Biochemist: The target is a DUF3887 domain-containing protein from Crocinitomix.

Target sequence: MFAVGLLFSSCSTDKAELVADDFHQKLDEGDYDYICDNLIDTEADESLPDNFREFFAQVDSWGAQTNRAKSMGFSKKYNNGVTTVKLEYEFDITEYHMYESMVLVERADGYKIFMCVMNSDKSTVDAKTSEY

Starting binder sequence: EDDEELEAEVEASASGGFQSIRVRLPDGVEFNKAIARGRPFDEEELEDDLRSMLRFAREEARRRRQ

Computed backbone of the complex, before any changes:
């Protein structure tokens, strides 16, 4: 009865991961206008792109991010008609190791990024995104 | 000692739903944080986050001396 393949696809994080991949590629290229115009959620808070522009300026000051790898952990939650996905990554800045958590929300036109945390201390990344 | 002073340069800023902290040790090692989200950070949250980062940096500085 169920389209089991569709159900598994609906439970996967593949589409959110494509948006995160696009974000990381454009971040590496410094194309912040593309990110703000296309990848950042504006339905919950119209100022979120402005917060991300401050975030980009700070992250840019750290230098190039290398060796990014997706961590095994993720969550996908459905609450009050809204799907959110949390993805986790690790990367290096020169000699320093960093942890990243990204939270995306599913909107009518696809996933949009709602929150991003990058931190040397993994426990802080986990704490800041624990509700997702 | 548990309350040993940390020698570090600290930069912290916050605006609405953006926050960042940078802690740089004398040997050039840095510990960094940046967050962007929709809801703003309140003062207590910012103070807690700074305290947490300084604790982390103090622990890492101690490990590096060993």
């Amino acid at each position: 009865m169920f389209a089991v393949g569709l159900l598994f696809s609906s439970c996967s994080t593949d589409k959110a991961e494509l948006v995160a991949d696009d974000f990381h590629q454009k971040l590496d290229e410094g194309d912040y206008d593309y990110i703000c115009d296309n990848l950042i959620d504006t339905e919950a808070d119209e100022s979120l792109p402005d917060n991300f522009r401050e975030f980009f300026a700070q992250v840019d000051s750290w230098g190039a991010q290398t060796n990014r790898a997706k961590s095994m952990g993720f969550s996908k939650k459905y609450n009050n008609g809204v799907t959110t996905v949390k993805l986790e990554y690790e990367f290096d800045i020169t000699e320093y190791h960093m942890y990243e958590s990204m939270v995306l929300v599913e909107r009518a036109d696809g996933y949009k990024i709602f929150m991003c945390v990058m931190n040397s201390d993994k426990s802080t990344v986990d704490a800041k995104t624990s509700e997702y | 000692e548990d309350d040993e002073e940390l020698e570090a340069e600290v930069e912290a800023s916050a605006s609405g739903g953006f926050q960042s902290i940078r802690v740089r040790l004398p040997d050039g090692v840095e510990f960094n944080k940046a967050i962007a989200r929709g809801r703003p950070f309140d003062e207590e949250e910012l103070e807690d986050d700074l305290r947490s980062m300084l604790r982390f940096a103090r622990e890492e500085a101690r490990r590096r001396r060993q």

Structural biologist: All structures and binding effects here are computed estimates that would need confirming by experiment.

Biochemist: The first round changes the binder's D to L at position 49. Briefly, what happens to binding?

Structural biologist: It is predicted to suffer badly. D49, on the binder's helix, forms a salt bridge with target K128, and the leucine variant finds no reliable binding mode. Leucine cannot pair with a positive charge, which probably explains the loss.

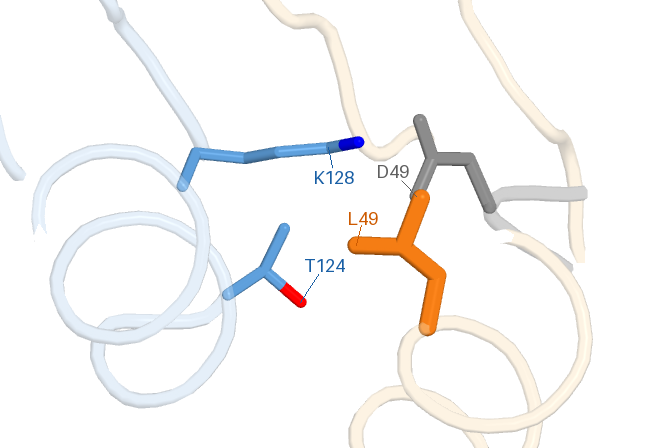
D to L at position 49, overlaid on the earlier pose near target T124 and K128, with the old side chain gray, the new one orange and target residues blue. Only one of the repeated predictions is pictured each time, with dashes for its possible hydrogen bonds; the description keeps to bonds found in a majority of the models.

Biochemist: Should F to S at position 18 be avoided?

Structural biologist: Yes, predicted binding drops sharply. From the binder's second strand, F18 lies against target helix residues N51, E54, F55 and Q58. With serine, the complex becomes uncertain, presumably because so small and polar a side chain cannot cover that surface.

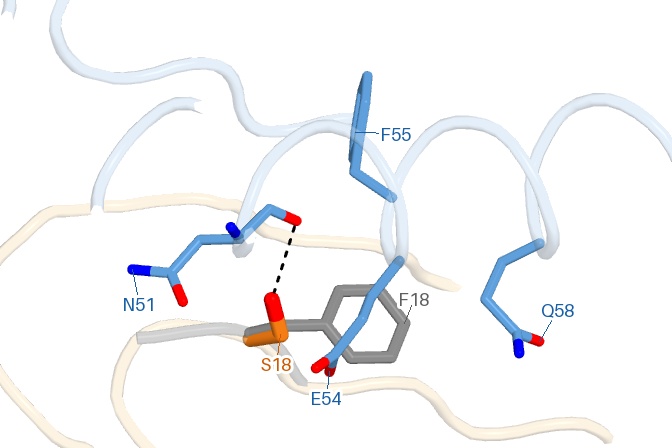
F to S at position 18, with target N51, E54, F55 and Q58.

Biochemist: How does F to I at position 31, with A to R at 34 and A to V at 36, rank against the template, our best design so far?

Structural biologist: Far below it in predicted binding, with no dependable pose. All sit on the binder's third strand, where F31 touches target S120. A34 and A36 hydrogen-bond through their backbones to target M118 and C116, with their methyl groups against target F52, F55 and W62. Larger side chains may not fit there, though no change is isolated.

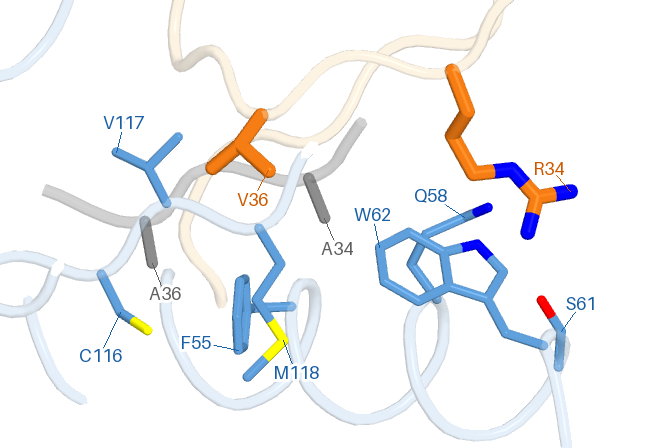
A to R at position 34 and A to V at 36, overlaid on the earlier pose near target F55, W62, C116 and M118.

Biochemist: What about E to R at position 30, I to L at 35, R to Q at 37 and D to N at 49?

Structural biologist: They greatly impair predicted binding, leaving the binder's placement unresolved. In the template, E30 meets target Y96, I35 meets target V117 and K128, and R37 meets target N51 and M115. Asparagine, like leucine earlier, removes the charge that D49 offers target K128, making it one plausible culprit.

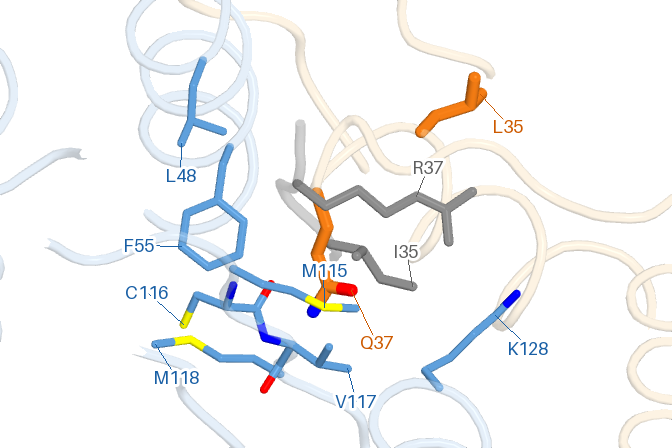
R to Q at position 37 and I to L at 35, overlaid on the earlier pose near target M115, V117 and K128.

Biochemist: Should we avoid combining G to T at position 17, G to V at 28 and N to Y at 32?

Structural biologist: Yes, modelled binding falls steeply, and no convincing complex emerges. Originally, binder G17 grazes target N51, the G28 backbone hydrogen-bonds to target Y96, and N32 bonds to target W62 and S120. Replacing glycines may strain the backbone, but the blame cannot be divided.

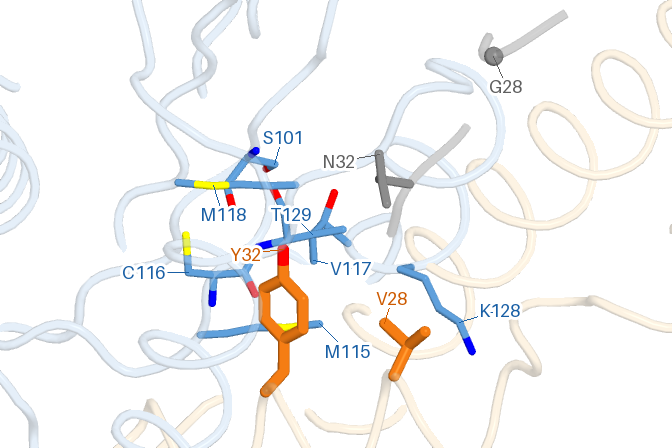
N to Y at position 32 and G to V at 28, overlaid on the earlier pose with target M115 through M118 and K128.

Biochemist: Where does F to W at position 18, with E to Y at 45 and S to A at 52, rank?

Structural biologist: Far below the template in the predictions, without a trustworthy pose. Tryptophan may be too bulky for F18's place on the target helix, while tyrosine removes E45's salt bridge to target K128. Binder S52 only brushes target T124 to begin with.

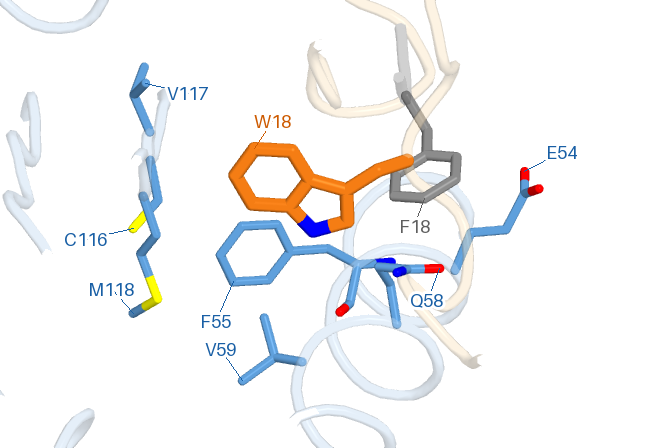
F to W at position 18, overlaid on the earlier pose near target E54, F55 and Q58.

Biochemist: How does binding respond to S to A at position 20, F to P at 31, K to Q at 33 and M to L at 53?

Structural biologist: It is predicted to weaken greatly. Alanine loses S20's hydrogen bond to target Q58, P31 shifts from target S120 toward Q58 and W62, and L53 loses a faint contact with target N119. Binder Q33 gains a hydrogen bond to N119 and E30 gains contacts too, but S15 and F18 let go of target E54. Proline may distort the strand and displace the binder.

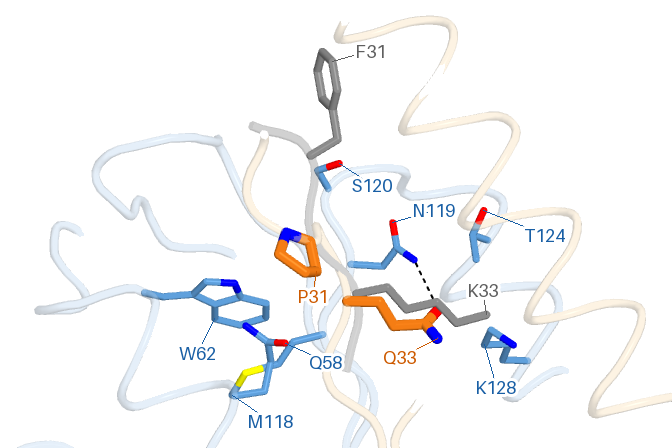
K to Q at position 33 and F to P at 31, with target Q58, W62, N119 and S120.

Biochemist: Should R to T at position 22, V to Y at 29 and E to K at 30 be avoided?

Structural biologist: As a set, yes: predicted binding plunges and the pose becomes unreliable. In the template, R22 hydrogen-bonds to target S61, while E30 and, faintly, V29 touch target Y96. Threonine may be too short to reach S61, and lysine reverses a charge, but their effects are not separable.

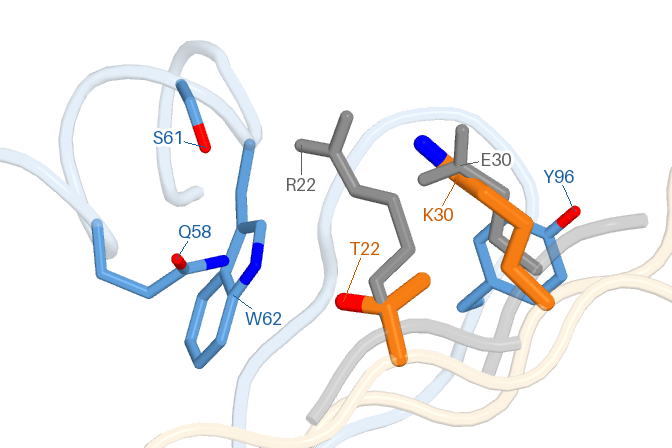
E to K at position 30 and R to T at 22, with target Q58, S61, W62 and Y96.

Biochemist: How does A to Y at position 36 rank on its own?

Structural biologist: Far below the template for predicted binding, with no credible arrangement of the chains. Binder A36 tucks against target F52 and F55 while its backbone pairs with target C116. A large ring probably forces the paired strands apart.

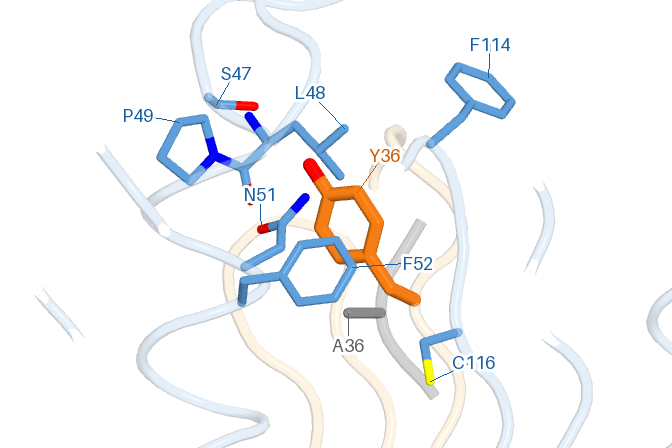
A to Y at position 36, overlaid on the earlier pose near target N51, F52, F114 and C116.

Biochemist: Briefly, V to Y at position 29 alone, and binding?

Structural biologist: It improves in the prediction, so this becomes the template. Valine only skims target Y96, whereas tyrosine rests against it, probably burying more surface, although binder K33 loses contact with target T124. The earlier setback involving this tyrosine therefore seems to come from its companion changes.

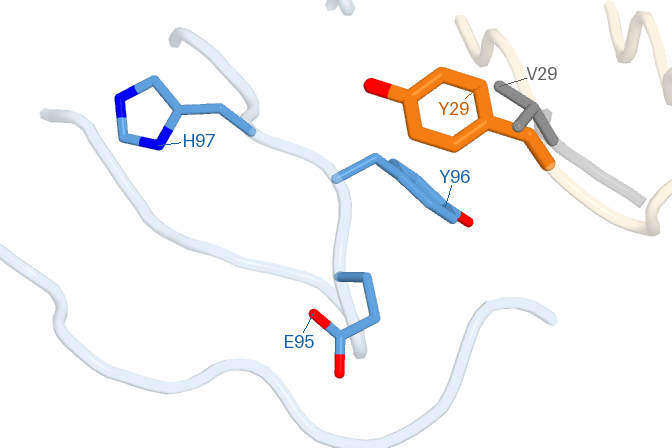
V to Y at position 29, with target E95, Y96 and H97.

Biochemist: Should F to V at position 31 be avoided?

Structural biologist: Yes, computed binding drops a long way. The binder's ring lies against target S120, which valine scarcely reaches. Binder E30 and K33 gain contacts with target Y96 and T124, respectively, so contacts alone hardly explain the size of the loss. The ring may also support the binder's fold.

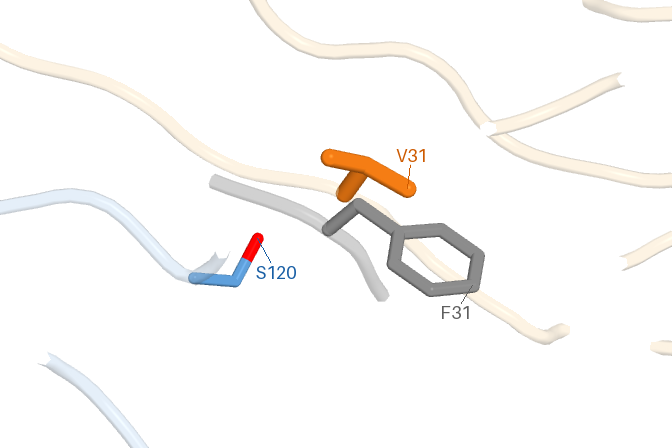
F to V at position 31, with target S120.

Biochemist: How would you rank F to I at position 18, A to K at 34, R to I at 39 and F to Y at 56?

Structural biologist: Far below the template, as predicted, with no settled pose. The binder gives up F18's ring and R39's salt bridge to target E131, and adds a hydroxyl where F56 meets target S120 and D121. Lysine also puts a long, charged chain where A34 fits against target F55 and W62. Any of these could contribute.

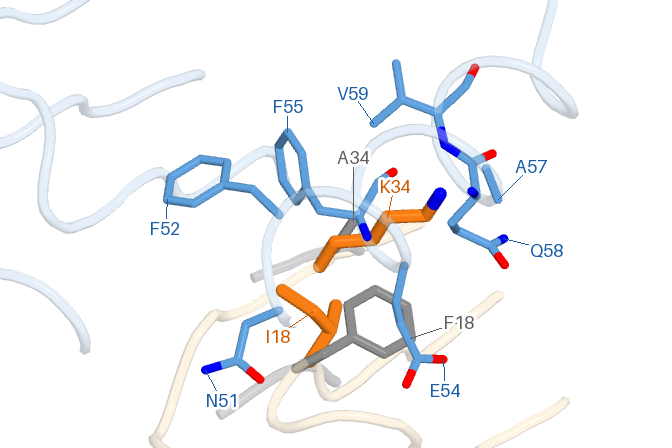
F to I at position 18 and A to K at 34, overlaid on the earlier pose near target N51, E54, F55 and Q58.

Biochemist: What do E to L at position 30, I to M at 35, A to I at 36 and F to R at 56 do to binding?

Structural biologist: They severely impair it in the prediction, and the docking is doubtful. The original binder residues touch target Y96, V117, F55 and S120, respectively. Crowding at position 36 would fit the valine and tyrosine results, though the other changes may matter too.

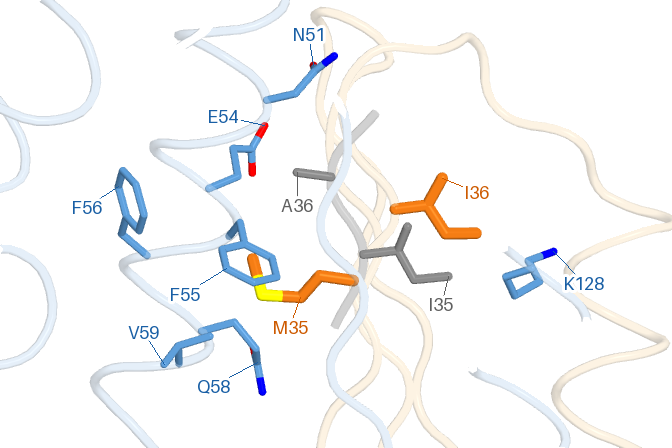
A to I at position 36 and I to M at 35, overlaid on the earlier pose near target N51, F55 and K128.

Biochemist: Should N to F at position 32, K to Q at 33 and G to A at 38 be avoided?

Structural biologist: No, they boost predicted binding and all enter the template. F32 gives up asparagine's hydrogen bonds to target W62 and Y96 but nestles among W62, I93, Y96 and M98, a hydrophobic patch suited to its ring. Its backbone still pairs with target S120. Binder Q33 hydrogen-bonds to target N119 and removes a positive charge near target K128, while A38 makes only light contacts. The credit belongs to the group.

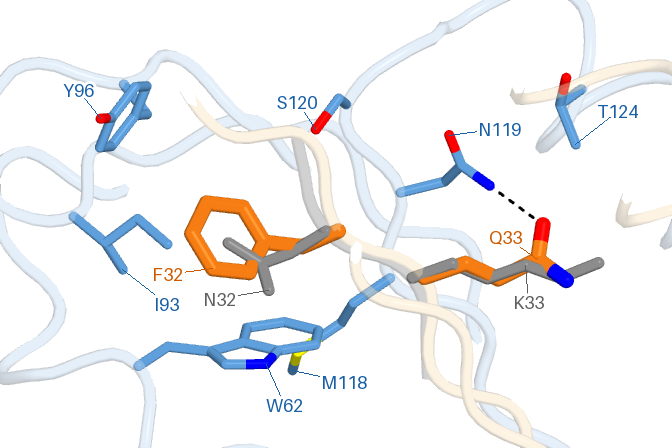
N to F at position 32 and K to Q at 33, with target W62, I93, Y96, N119 and S120.

Biochemist: Where does G to T at position 17 rank by itself?

Structural biologist: Far below the template in modelled binding. Where glycine grazes target N51, this loop threonine hydrogen-bonds to it, but binder F18 and R37 both lose their contacts with N51. The new bond apparently comes at the expense of a better arrangement.

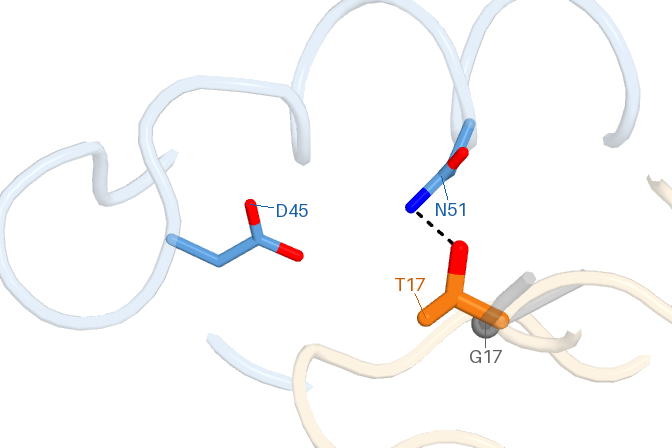
G to T at position 17, with target D45 and N51.

Biochemist: And binding with D to E at position 2, Y to R at 29, F to N at 32 and A to G at 38?

Structural biologist: It is predicted to weaken, so the template stays. Binder position 2 makes no lasting contact either way, R29 still lies against target Y96, and G38 touches the target only lightly. N32 regains a hydrogen bond to target W62 but leaves I93, Y96 and M98. That lost hydrophobic contact is a likely cause, though not an isolated one.

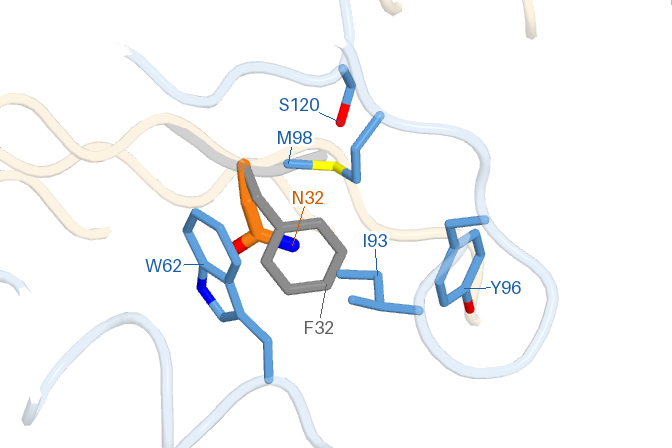
F to N at position 32, with target W62, I93, Y96, M98 and S120.

Biochemist: Should we avoid A to S at position 14, Q to S at 19, V to I at 23 and E to R at 59?

Structural biologist: No, predicted binding rises, and all are kept. The strand positions 14, 19 and 23 have no persistent target contact before or after. On the binder's helix, R59 now just reaches target D121, a plausible charge match, and binder A38 settles against target F114. These small differences do not clearly explain the gain.

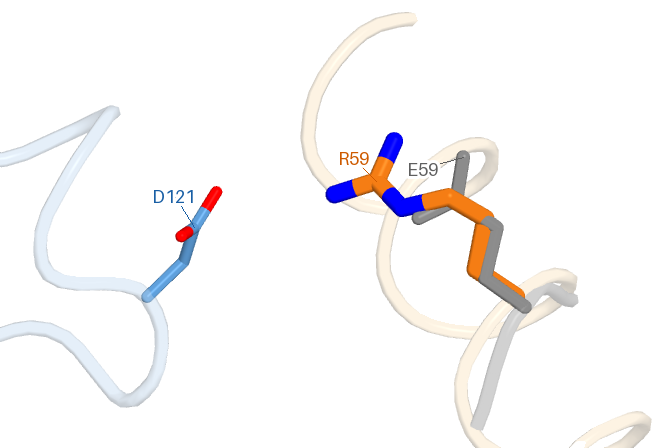
E to R at position 59, with target D121.

Biochemist: Which design is best overall?

Structural biologist: That one, which is predicted to bind far better than the start, with a confidently modelled interface. Its sequence is: EDDEELEAEVEASSSGGFSSIRIRLPDGYEFFQAIARARPFDEEELEDDLRSMLRFARREARRRRQ

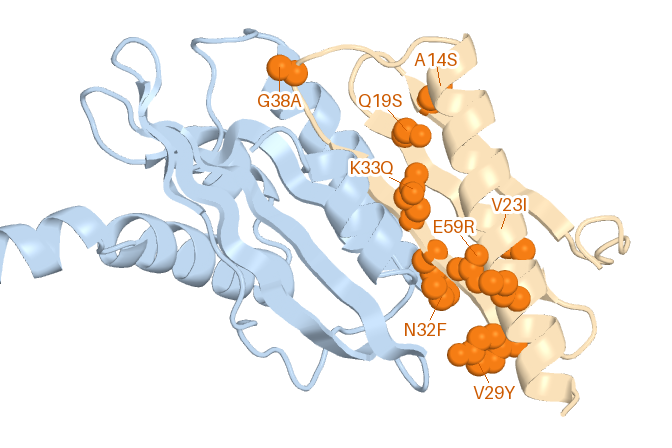
The whole final complex, with the target pale blue, the binder pale orange and side chains that differ from the start as orange spheres.

Biochemist: So what does this target want from a binder?

Structural biologist: The predictions favor a strand whose backbone, at binder positions 32, 34 and 36, pairs with target S120, M118 and C116. They favor alanine at 34 and 36, facing the target's aromatic residues, and phenylalanine at 32, in the patch formed by target W62, I93, Y96 and M98. Around that core, the preferred binder has F18 against the target helix, Y29 against target Y96, F31 and F56 by target S120, a neutral Q33 bonding to target N119, and acidic residues at 45 and 49 for target K128.

The clearest things to avoid, on these predictions, are bulk at binder position 36, shrinking the rings at 18 or 31, removing the charge at 49 and putting threonine at 17. The preferences at 32, 33, 34 and 45 are less certain because they rest on combined changes, and the one at 56 has the same limitation.